The target is a plasmid stabilization system protein from Acidicapsa dinghuensis, possibly a single domain of it: MRIRWLRQALRTLDEEATYIAADDKTAARLVVGRILEAVERLSEQPGAGRPGRVPGTRELVVRNTRYILPYRVRGDTIEILRVFHASRRPPKRW

The starting binder is a 113-residue nanobody (VHH): EVQLVESGGGVVQPGGSLRLSCVASRINLSDRLTAWYRQTPGNQRDWLATILITGFTYYADSVKGRFTVSRDNAKNTVYLQMNSLRPEDTALYYCRDWTEDYWGQGTLVTVSS

Co-folded model of the target and the binder:
Amino acid sequence: MRIRWLRQALRTLDEEATYIAADDKTAARLVVGRILEAVERLSEQPGAGRPGRVPGTRELVVRNTRYILPYRVRGDTIEILRVFHASRRPPKRW
Amino acid sequence: EVQLVESGGGVVQPGGSLRLSCVASRINLSDRLTAWYRQTPGNQRDWLATILITGFTYYADSVKGRFTVSRDNAKNTVYLQMNSLRPEDTALYYCRDWTEDYWGQGTLVTVSS
Repeated sequence: MRIRWLRQALRTLDEEATYIAADDKTAARLVVGRILEAVERLSEQPGAGRPGRVPGTRELVVRNTRYILPYRVRGDTIEILRVFHASRRPPKRW
Repeated sequence: EVQLVESGGGVVQPGGSLRLSCVASRINLSDRLTAWYRQTPGNQRDWLATILITGFTYYADSVKGRFTVSRDNAKNTVYLQMNSLRPEDTALYYCRDWTEDYWGQGTLVTVSS
């Protein structure tokens, strides 16, 4: 399936990467790499995430990180909605 | 209109090297998220590498250690240096602006003996 990163998802990726890199550039590279690899694997298994806390979405837990990826399936495309820290309360809408 | 133009593709023997360029017009790559993808016939585009606004770089496992992405802000250009090329690296290579989802038309790389 195709992957599409919504603009806000790219913004949150860059914000989280920058935040981590301020303290540890190696950790930031590792976390971002795990996120990107998880998204590419999702193209093979679009149902790999769990039902999302926001209706109409799913959530992929990025293994060995504190991040989840809310996403939705639209036709042949998987839309990545955010890069979201798992300890935060999700918004009512993405 | 915004354009991304890839160049530098060609035919190379296994173990060889190529450097691809992605030149942008009407957007400034220094404040964008830029990625490289490749596509083989009948398959989806595969992500290879990303460079963030901060200059941090990230790679797919299949190319880590062999490919290097970089950016020259003065030339508004993102590069993909490809070393130790293998026949399975044969593909059409694309650059993509992740921020607003612009794509180039691609440049063909063929690795064959």

The target site combines an N-terminal strand, Arg2 to Trp5, with a helical surface extending from Leu10 to Ser43. It presents nonpolar residues such as Leu13, Val32 and Leu36 alongside charged ones such as Asp14, Arg29 and Glu40. Numbering is sequential along each chain and follows no antibody scheme.

All structures and binding effects here are computed, and experiments would be needed to confirm them. Each trial mutates the best design so far, called the template. The first template is the starting nanobody, which has no reliably predicted position on the target.

## Trial 1: R96K and T99V

With R96K and T99V in CDR3, the modelled complex seems about as tightly bound as before. Lysine keeps the positive charge, and valine replaces threonine's hydroxyl with a methyl group. Neither design docks convincingly, so contacts cannot be compared, and the template is unchanged.

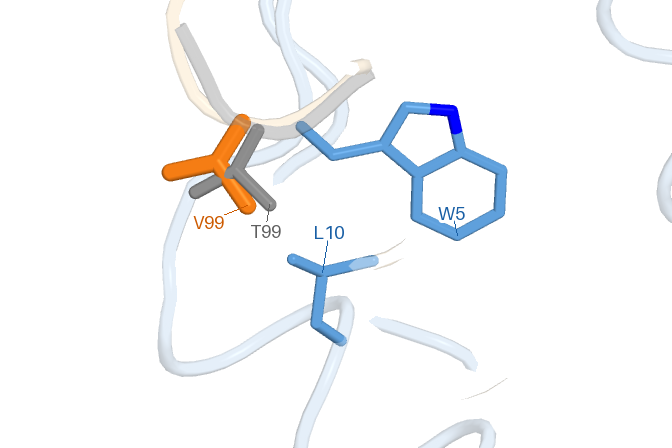
T99V near target Trp5 and Leu10, with the old binder overlaid on the new pose, the old side chain gray, the new one orange and target residues blue. Dashes in these pictures mark polar contacts in a single prediction; the discussion ignores those that don't recur across predictions.

## Trial 2: R96F

R96F renders the binder less potent at binding the target in the prediction. A flexible, charged CDR3 side chain becomes a rigid aromatic one. With both poses uncertain, no particular contact explains the decline, and Arg96 stays.

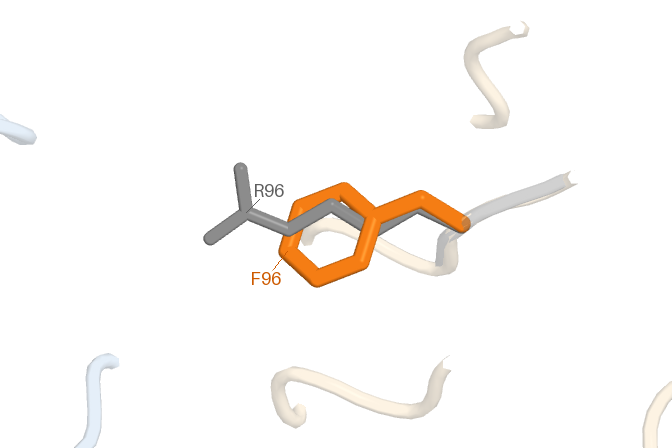
R96F, with the old binder overlaid on the new pose and no target residue close enough to draw.

## Trial 3: T99N

When T99N is introduced into the template's CDR3, predicted binding holds steady. The variant does adopt a definable pose, with Asn99 resting against target Leu10. A polar amide has little to offer a leucine, which may limit the value of this contact. The mutation is not kept.

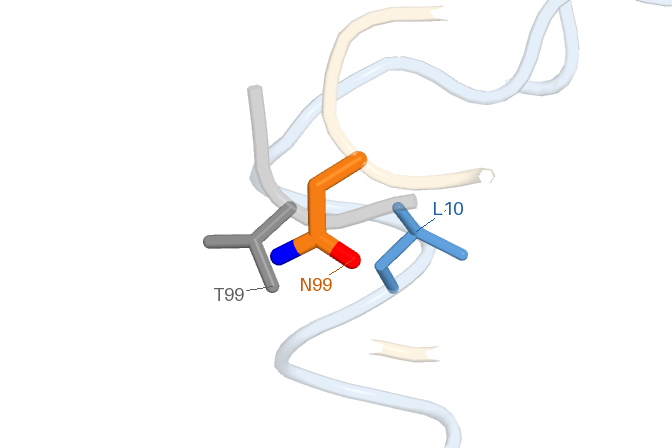
T99N beside target Leu10.

## Trial 4: W98I

With W98I, the computed complex seems just as tightly bound. Exchanging the large CDR3 indole for a smaller, branched side chain leaves the binding mode unresolved, and the template stands.

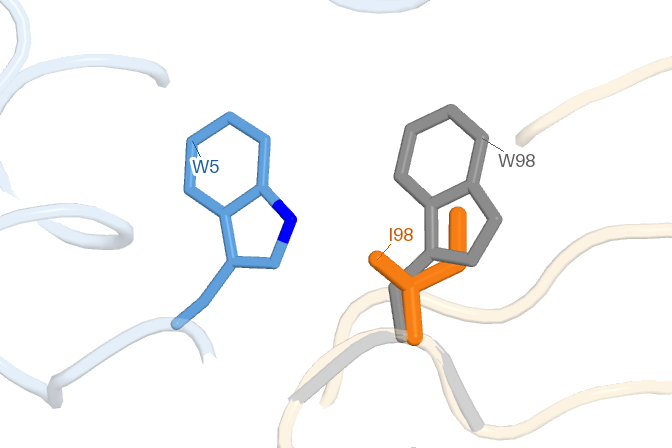
W98I near target Trp5, with the old binder overlaid on the new pose.

## Trial 5: F56L and D101S

F56L in CDR2 and D101S in CDR3 leave the binder neither more nor less potent in the model. Leu56 lies against Ala17 and Thr18 on a target helix, while Ser101 finds no lasting partner. The template offers no dependable pose for comparison, and neither mutation is carried forward.

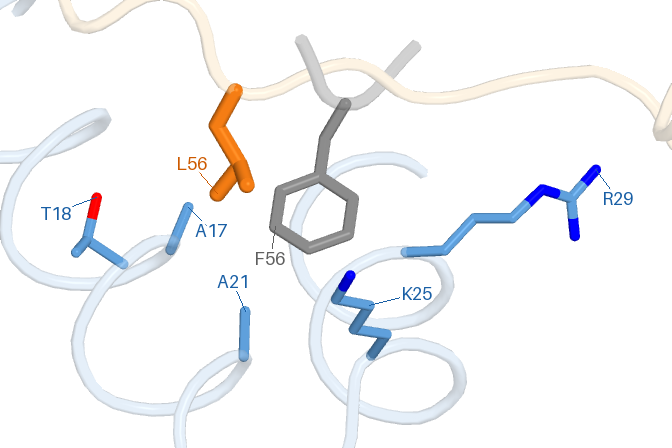
F56L near target Ala17, Thr18 and Ala21.

## Trial 6: Y58E

When Y58E is introduced into CDR2, predicted binding stays level. An acidic side chain replaces an aromatic one, but the nanobody still fails to settle in a definite position. The starting sequence remains the template.

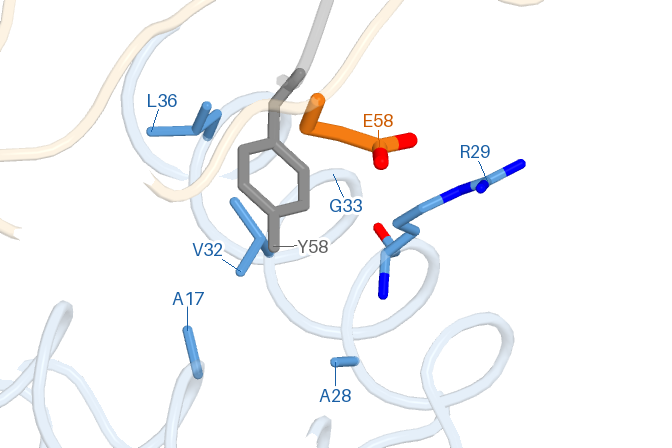
Y58E with target Arg29, Val32 and Leu36.

## Trial 7: Y58D and W98L

With Y58D in CDR2 and W98L in CDR3, the predicted complex seems more tightly bound. A defined pose emerges in which Asp58 lies against target Arg29 and forms a salt bridge with it. Leu98 only grazes target Ile3, Trp5 and Leu36.

The charge pairing is a plausible contributor, but the similar mutations Y58E and W98I each made little difference alone, so neither change can take the credit. Both enter the template.

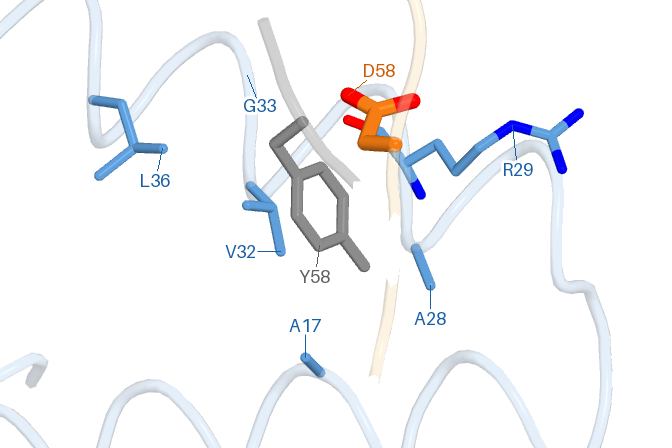
Y58D with target Arg29, Val32 and Leu36.

## Trial 8: D101W

D101W renders the binder more potent in the prediction. In CDR3, Asp101 only brushes target Ile3, whereas Trp101 packs against Ile3, Glu40 and Ser43, spanning the strand and a helix. The broad indole probably covers surface that aspartate cannot reach, and the exchange also removes a negative charge from the vicinity of Glu40. Trp101 is kept.

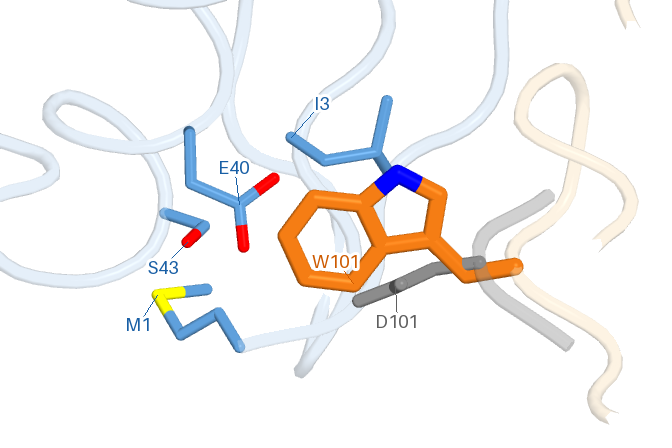
D101W with target Met1, Ile3, Glu40 and Ser43.

## Trial 9: R96M

When R96M is introduced into the template, predicted binding declines sharply. Arg96 in CDR3 forms a salt bridge with target Glu40, and with methionine in its place the model no longer finds a reliable pose. Methionine is long and flexible but uncharged, so this single mutation suggests that the charge pair anchors the complex. That would also fit the earlier decline with R96F. Arg96 is retained.

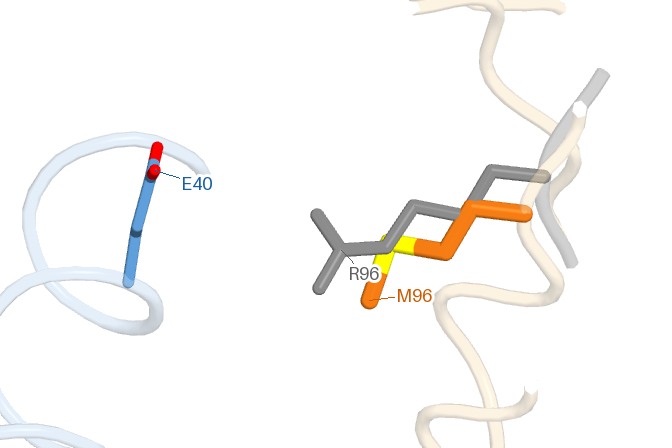
R96M with target Glu40.

## Trial 10: D58I

With D58I in CDR2, the modelled complex seems more tightly bound. In the current template, Asp58 touches target Arg29, but the earlier salt bridge is no longer evident. Ile58 preserves the contact with Arg29 and adds one with Val32. Nonpolar packing against the valine and the arginine's hydrocarbon stem appears to suit this position better than a negative charge. Ile58 joins the template.

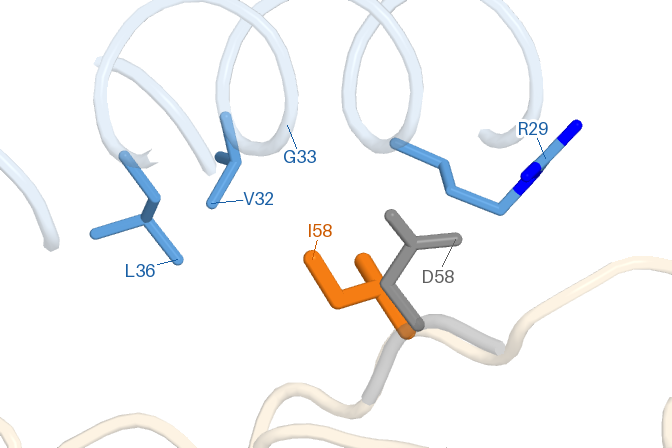
D58I with target Arg29, Val32, Gly33 and Leu36.

## Trial 11: Y59G

Y59G leaves the binder's predicted potency essentially unchanged. Tyr59 in CDR2 has no persistent contact with the target, and Gly59 only skims target Arg29. Elsewhere, binder Leu98 gains packing on target Leu36, while binder Leu52 loses it on Val32. These shifts may offset each other, and the tyrosine ring seems to contribute little to the interface. The mutation is not adopted.

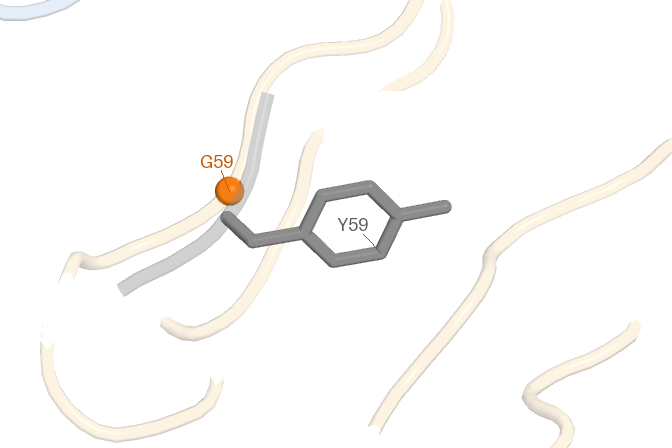
Y59G, with no target residue near enough to be shown.

## Trial 12: R96H, L98W and W101L

When R96H, L98W and W101L are introduced together into CDR3, predicted binding declines. His96 does not replace the salt bridge to target Glu40. Trp98 packs on Leu36, which Leu98 only grazes, while Leu101 contacts Arg2 and Ile3 but lacks tryptophan's reach to Glu40 and Ser43.

Binder Thr50 and Leu52 also lose their packing on target Leu36 and Val32, and binder Glu100 loses its salt bridge to Arg4. The loss of Arg96 is a likely factor, given trial 9, although the three effects cannot be separated. The template is unchanged.

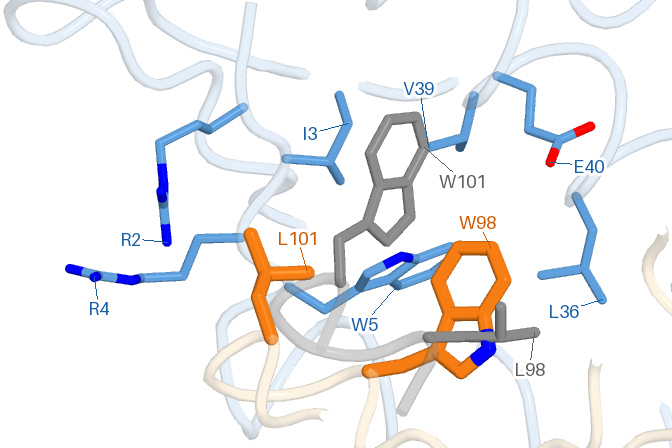
W101L and L98W with target Arg2, Ile3, Trp5, Leu36 and Glu40.

## Trial 13: T54S

With T54S in CDR2, the computed complex seems more tightly bound. Threonine and serine both pack against target Asp14 and hydrogen-bond to it through backbone and side chain. The contacts therefore do not explain the gain, though removing a methyl group may ease the local fit. Ser54 is carried forward.

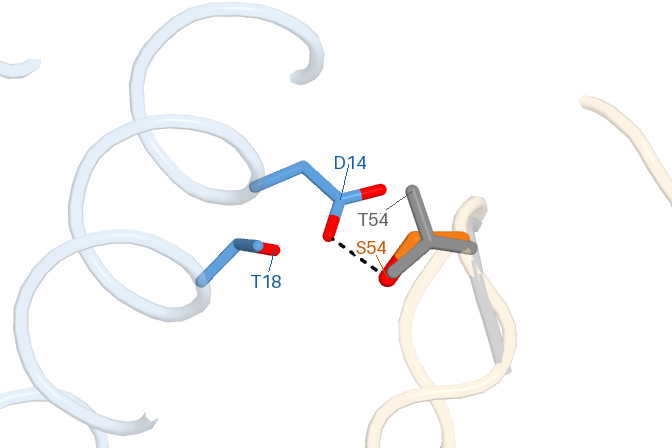
T54S beside target Asp14 and Thr18.

## Trial 14: F56I and T99E

F56I in CDR2 and T99E in CDR3 render the binder far less potent in the prediction. Phe56 packs on target Ala17, Ala21 and Ala28, whose small side chains leave room for a ring, whereas Ile56 reaches only Thr18. Glu99 contacts Leu10 and forms a salt bridge with Arg7, but the backbone hydrogen bond between Thr99 and target Trp5 is gone.

The wider interface shifts too. Binder Leu33 leaves Trp5, Leu52 leaves Leu13 and Asp14, and Arg32 comes close to the like charge of target Arg7. New framework contacts, from Gln44 to target Glu44 and from Trp47 to target Leu36, evidently do not compensate. Either mutation could be responsible, and both are discarded.

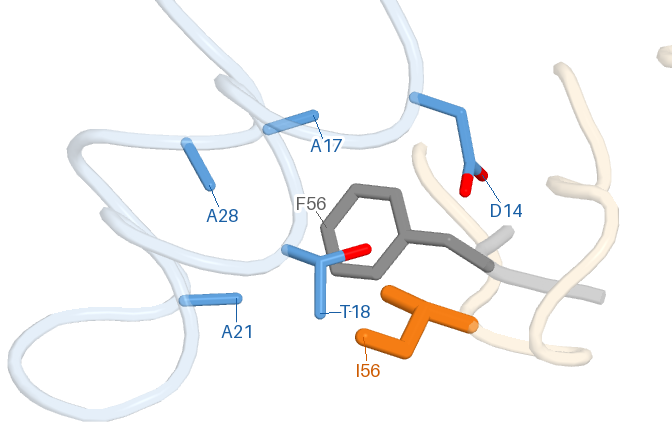
F56I with target Ala17, Thr18, Ala21 and Ala28.

## Trial 15: D31G and W101Y

When D31G in CDR1 and W101Y in CDR3 are introduced, predicted binding holds steady. Position 31 only brushes target Leu10 with either residue. Tyr101 keeps the packing on Ile3, exchanges Glu40 and Ser43 for Val39, and hydrogen-bonds to target Trp5. Binder Leu98 also gains a backbone hydrogen bond to Trp5. Another large aromatic residue thus seems acceptable at 101, but the pair brings no clear advantage and is not kept.

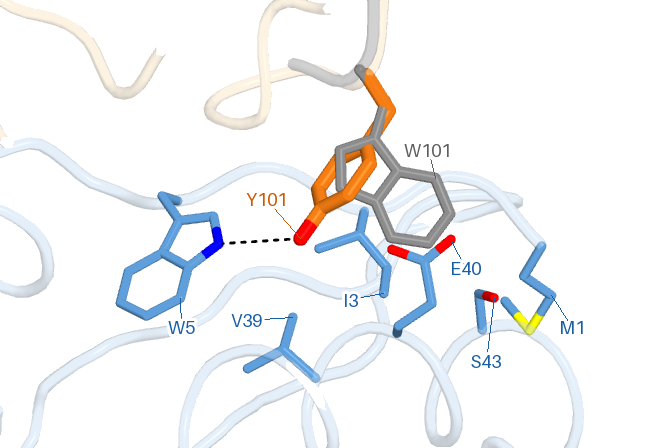
W101Y with target Ile3, Trp5, Val39, Glu40 and Ser43.

## Trial 16: L33I, I53V and E100D

With L33I in CDR1, I53V in CDR2 and E100D in CDR3, the modelled complex seems more tightly bound. Ile33 keeps the packing on target Trp5 and Leu10 but gives up Leu13. Val53 only grazes Leu10 and Asp14, where Ile53 had packing and a backbone hydrogen bond, respectively. The shorter Asp100 preserves the salt bridge to Arg4 and adds a backbone hydrogen bond to Arg2.

Binder Thr99 now packs on Leu10 and Trp101 extends to Arg2 and Val39, while Phe56 loses Ala17. A closer fit of CDR3 along the target strand may outweigh the losses, although no mutation is tested alone. All three enter the template.

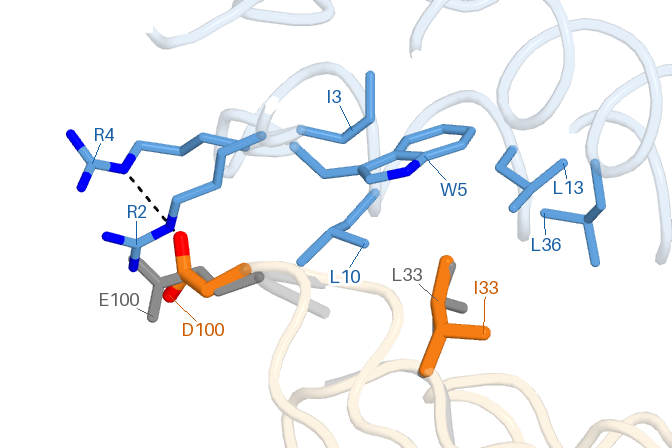
L33I and E100D with target Arg2, Arg4, Trp5, Leu10 and Leu13.

## Trial 17: R32H and S54D

R32H in CDR1 and S54D in CDR2 render the binder more potent in the model. Neither Arg32 nor His32 holds a steady contact with the target. Asp54 keeps the packing and backbone hydrogen bond to target Asp14, but loses serine's side-chain hydrogen bond and brings two negative charges together. Binder Val53 gains packing on Leu10, while Leu52 loses contact with Asp14.

These contacts do not readily explain the gain, and they are no evidence that like charges help. Both mutations are kept.

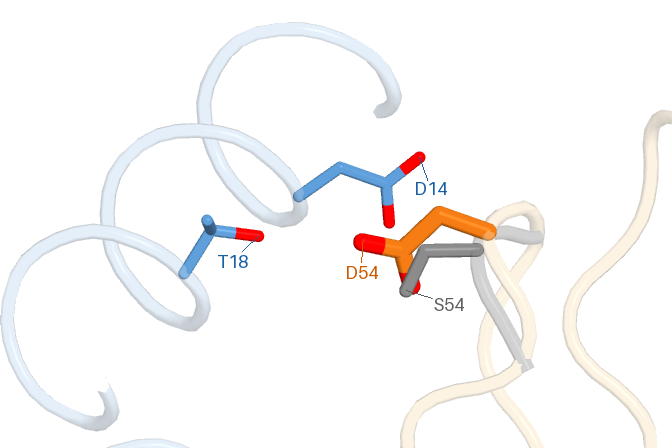
S54D beside target Asp14 and Thr18.

## Trial 18: L52Y and R96A

When L52Y in CDR2 and R96A in CDR3 are introduced, predicted binding falls steeply, and the pose becomes unreliable. In the template, Leu52 packs on target Leu13 and Val32, a nonpolar patch where tyrosine might be too bulky. Alanine cannot form the salt bridge to Glu40. Since R96M alone caused a similar collapse, the effect of Tyr52 remains uncertain. Neither mutation is retained.

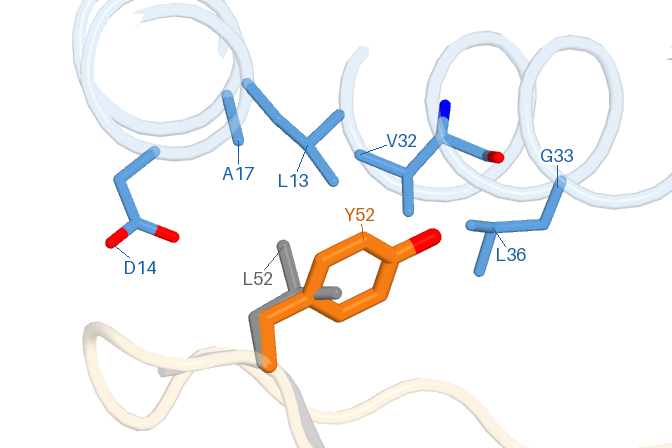
L52Y near target Leu13, Asp14 and Val32, with the variant overlaid on the earlier design's pose.

## Trial 19: L98F and W101N

With L98F and W101N in CDR3, the predicted complex seems much more loosely bound and has no dependable pose. Leu98 only brushes target Ile3 and Trp5, but Trp101 packs on Arg2, Ile3, Val39, Glu40 and Ser43. A small, polar asparagine is unlikely to cover that surface, in keeping with trial 8, though Phe98 may also interfere. The template stands.

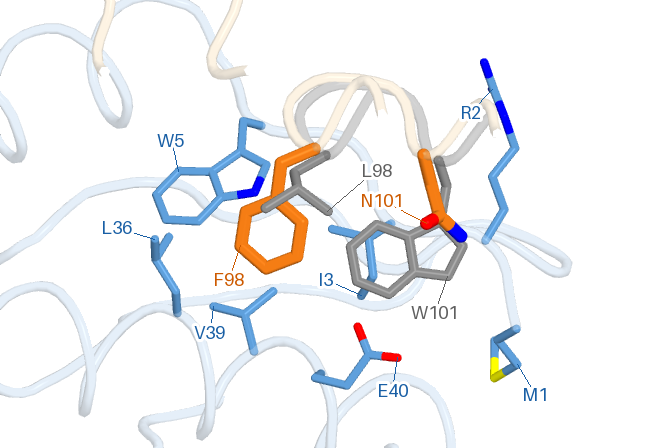
W101N and L98F with target Arg2, Ile3, Trp5, Leu36, Val39 and Glu40.

## The resulting design

The best design overall is the template established in trial 17: EVQLVESGGGVVQPGGSLRLSCVASRINLSDHITAWYRQTPGNQRDWLATILVDGFTIYADSVKGRFTVSRDNAKNTVYLQMNSLRPEDTALYYCRDLTDWYWGQGTLVTVSS

It differs from the start by R32H, L33I, I53V, T54D, Y58I, W98L, E100D and D101W. It is predicted to bind far better than the starting nanobody, with a confidently modelled interface.

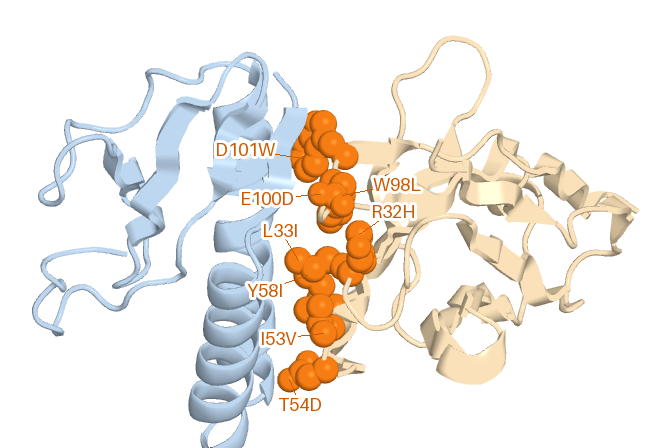
The whole final complex, with the target pale blue, the binder pale orange and side chains that differ from the start as orange spheres.

## What the target wants from a binder

The predictions favor a CDR3 that follows the target's N-terminal strand and reaches onto the adjacent helix. The clearest preferences are arginine at binder position 96, paired with target Glu40, and a large aromatic residue at 101, where tryptophan covers Ile3 and its neighbors. An acidic residue at 100 pairs with Arg4, Thr99 makes a backbone hydrogen bond with Trp5, and Tyr102 hydrogen-bonds to Arg2.

Along the helices, the models favor mostly nonpolar packing. Binder Ile58 lies on Arg29 and Val32, Phe56 on those residues plus Ala17 and Ala28, Leu52 on Leu13 and Val32, and Thr50 on Leu36. Ile33 and Val53 cover Leu10, with Ile33 also touching Trp5. Position 54 bonds to Asp14 through its backbone and accepts a small polar residue, with serine preferred to threonine and the benefit of aspartate unproven.

The predictions argue against removing the positive charge at 96, placing a small polar residue at 101, or making changes that pull Phe56 and Thr99 from their contacts. They also suggest that a new salt bridge does not justify losing existing packing and backbone hydrogen bonds.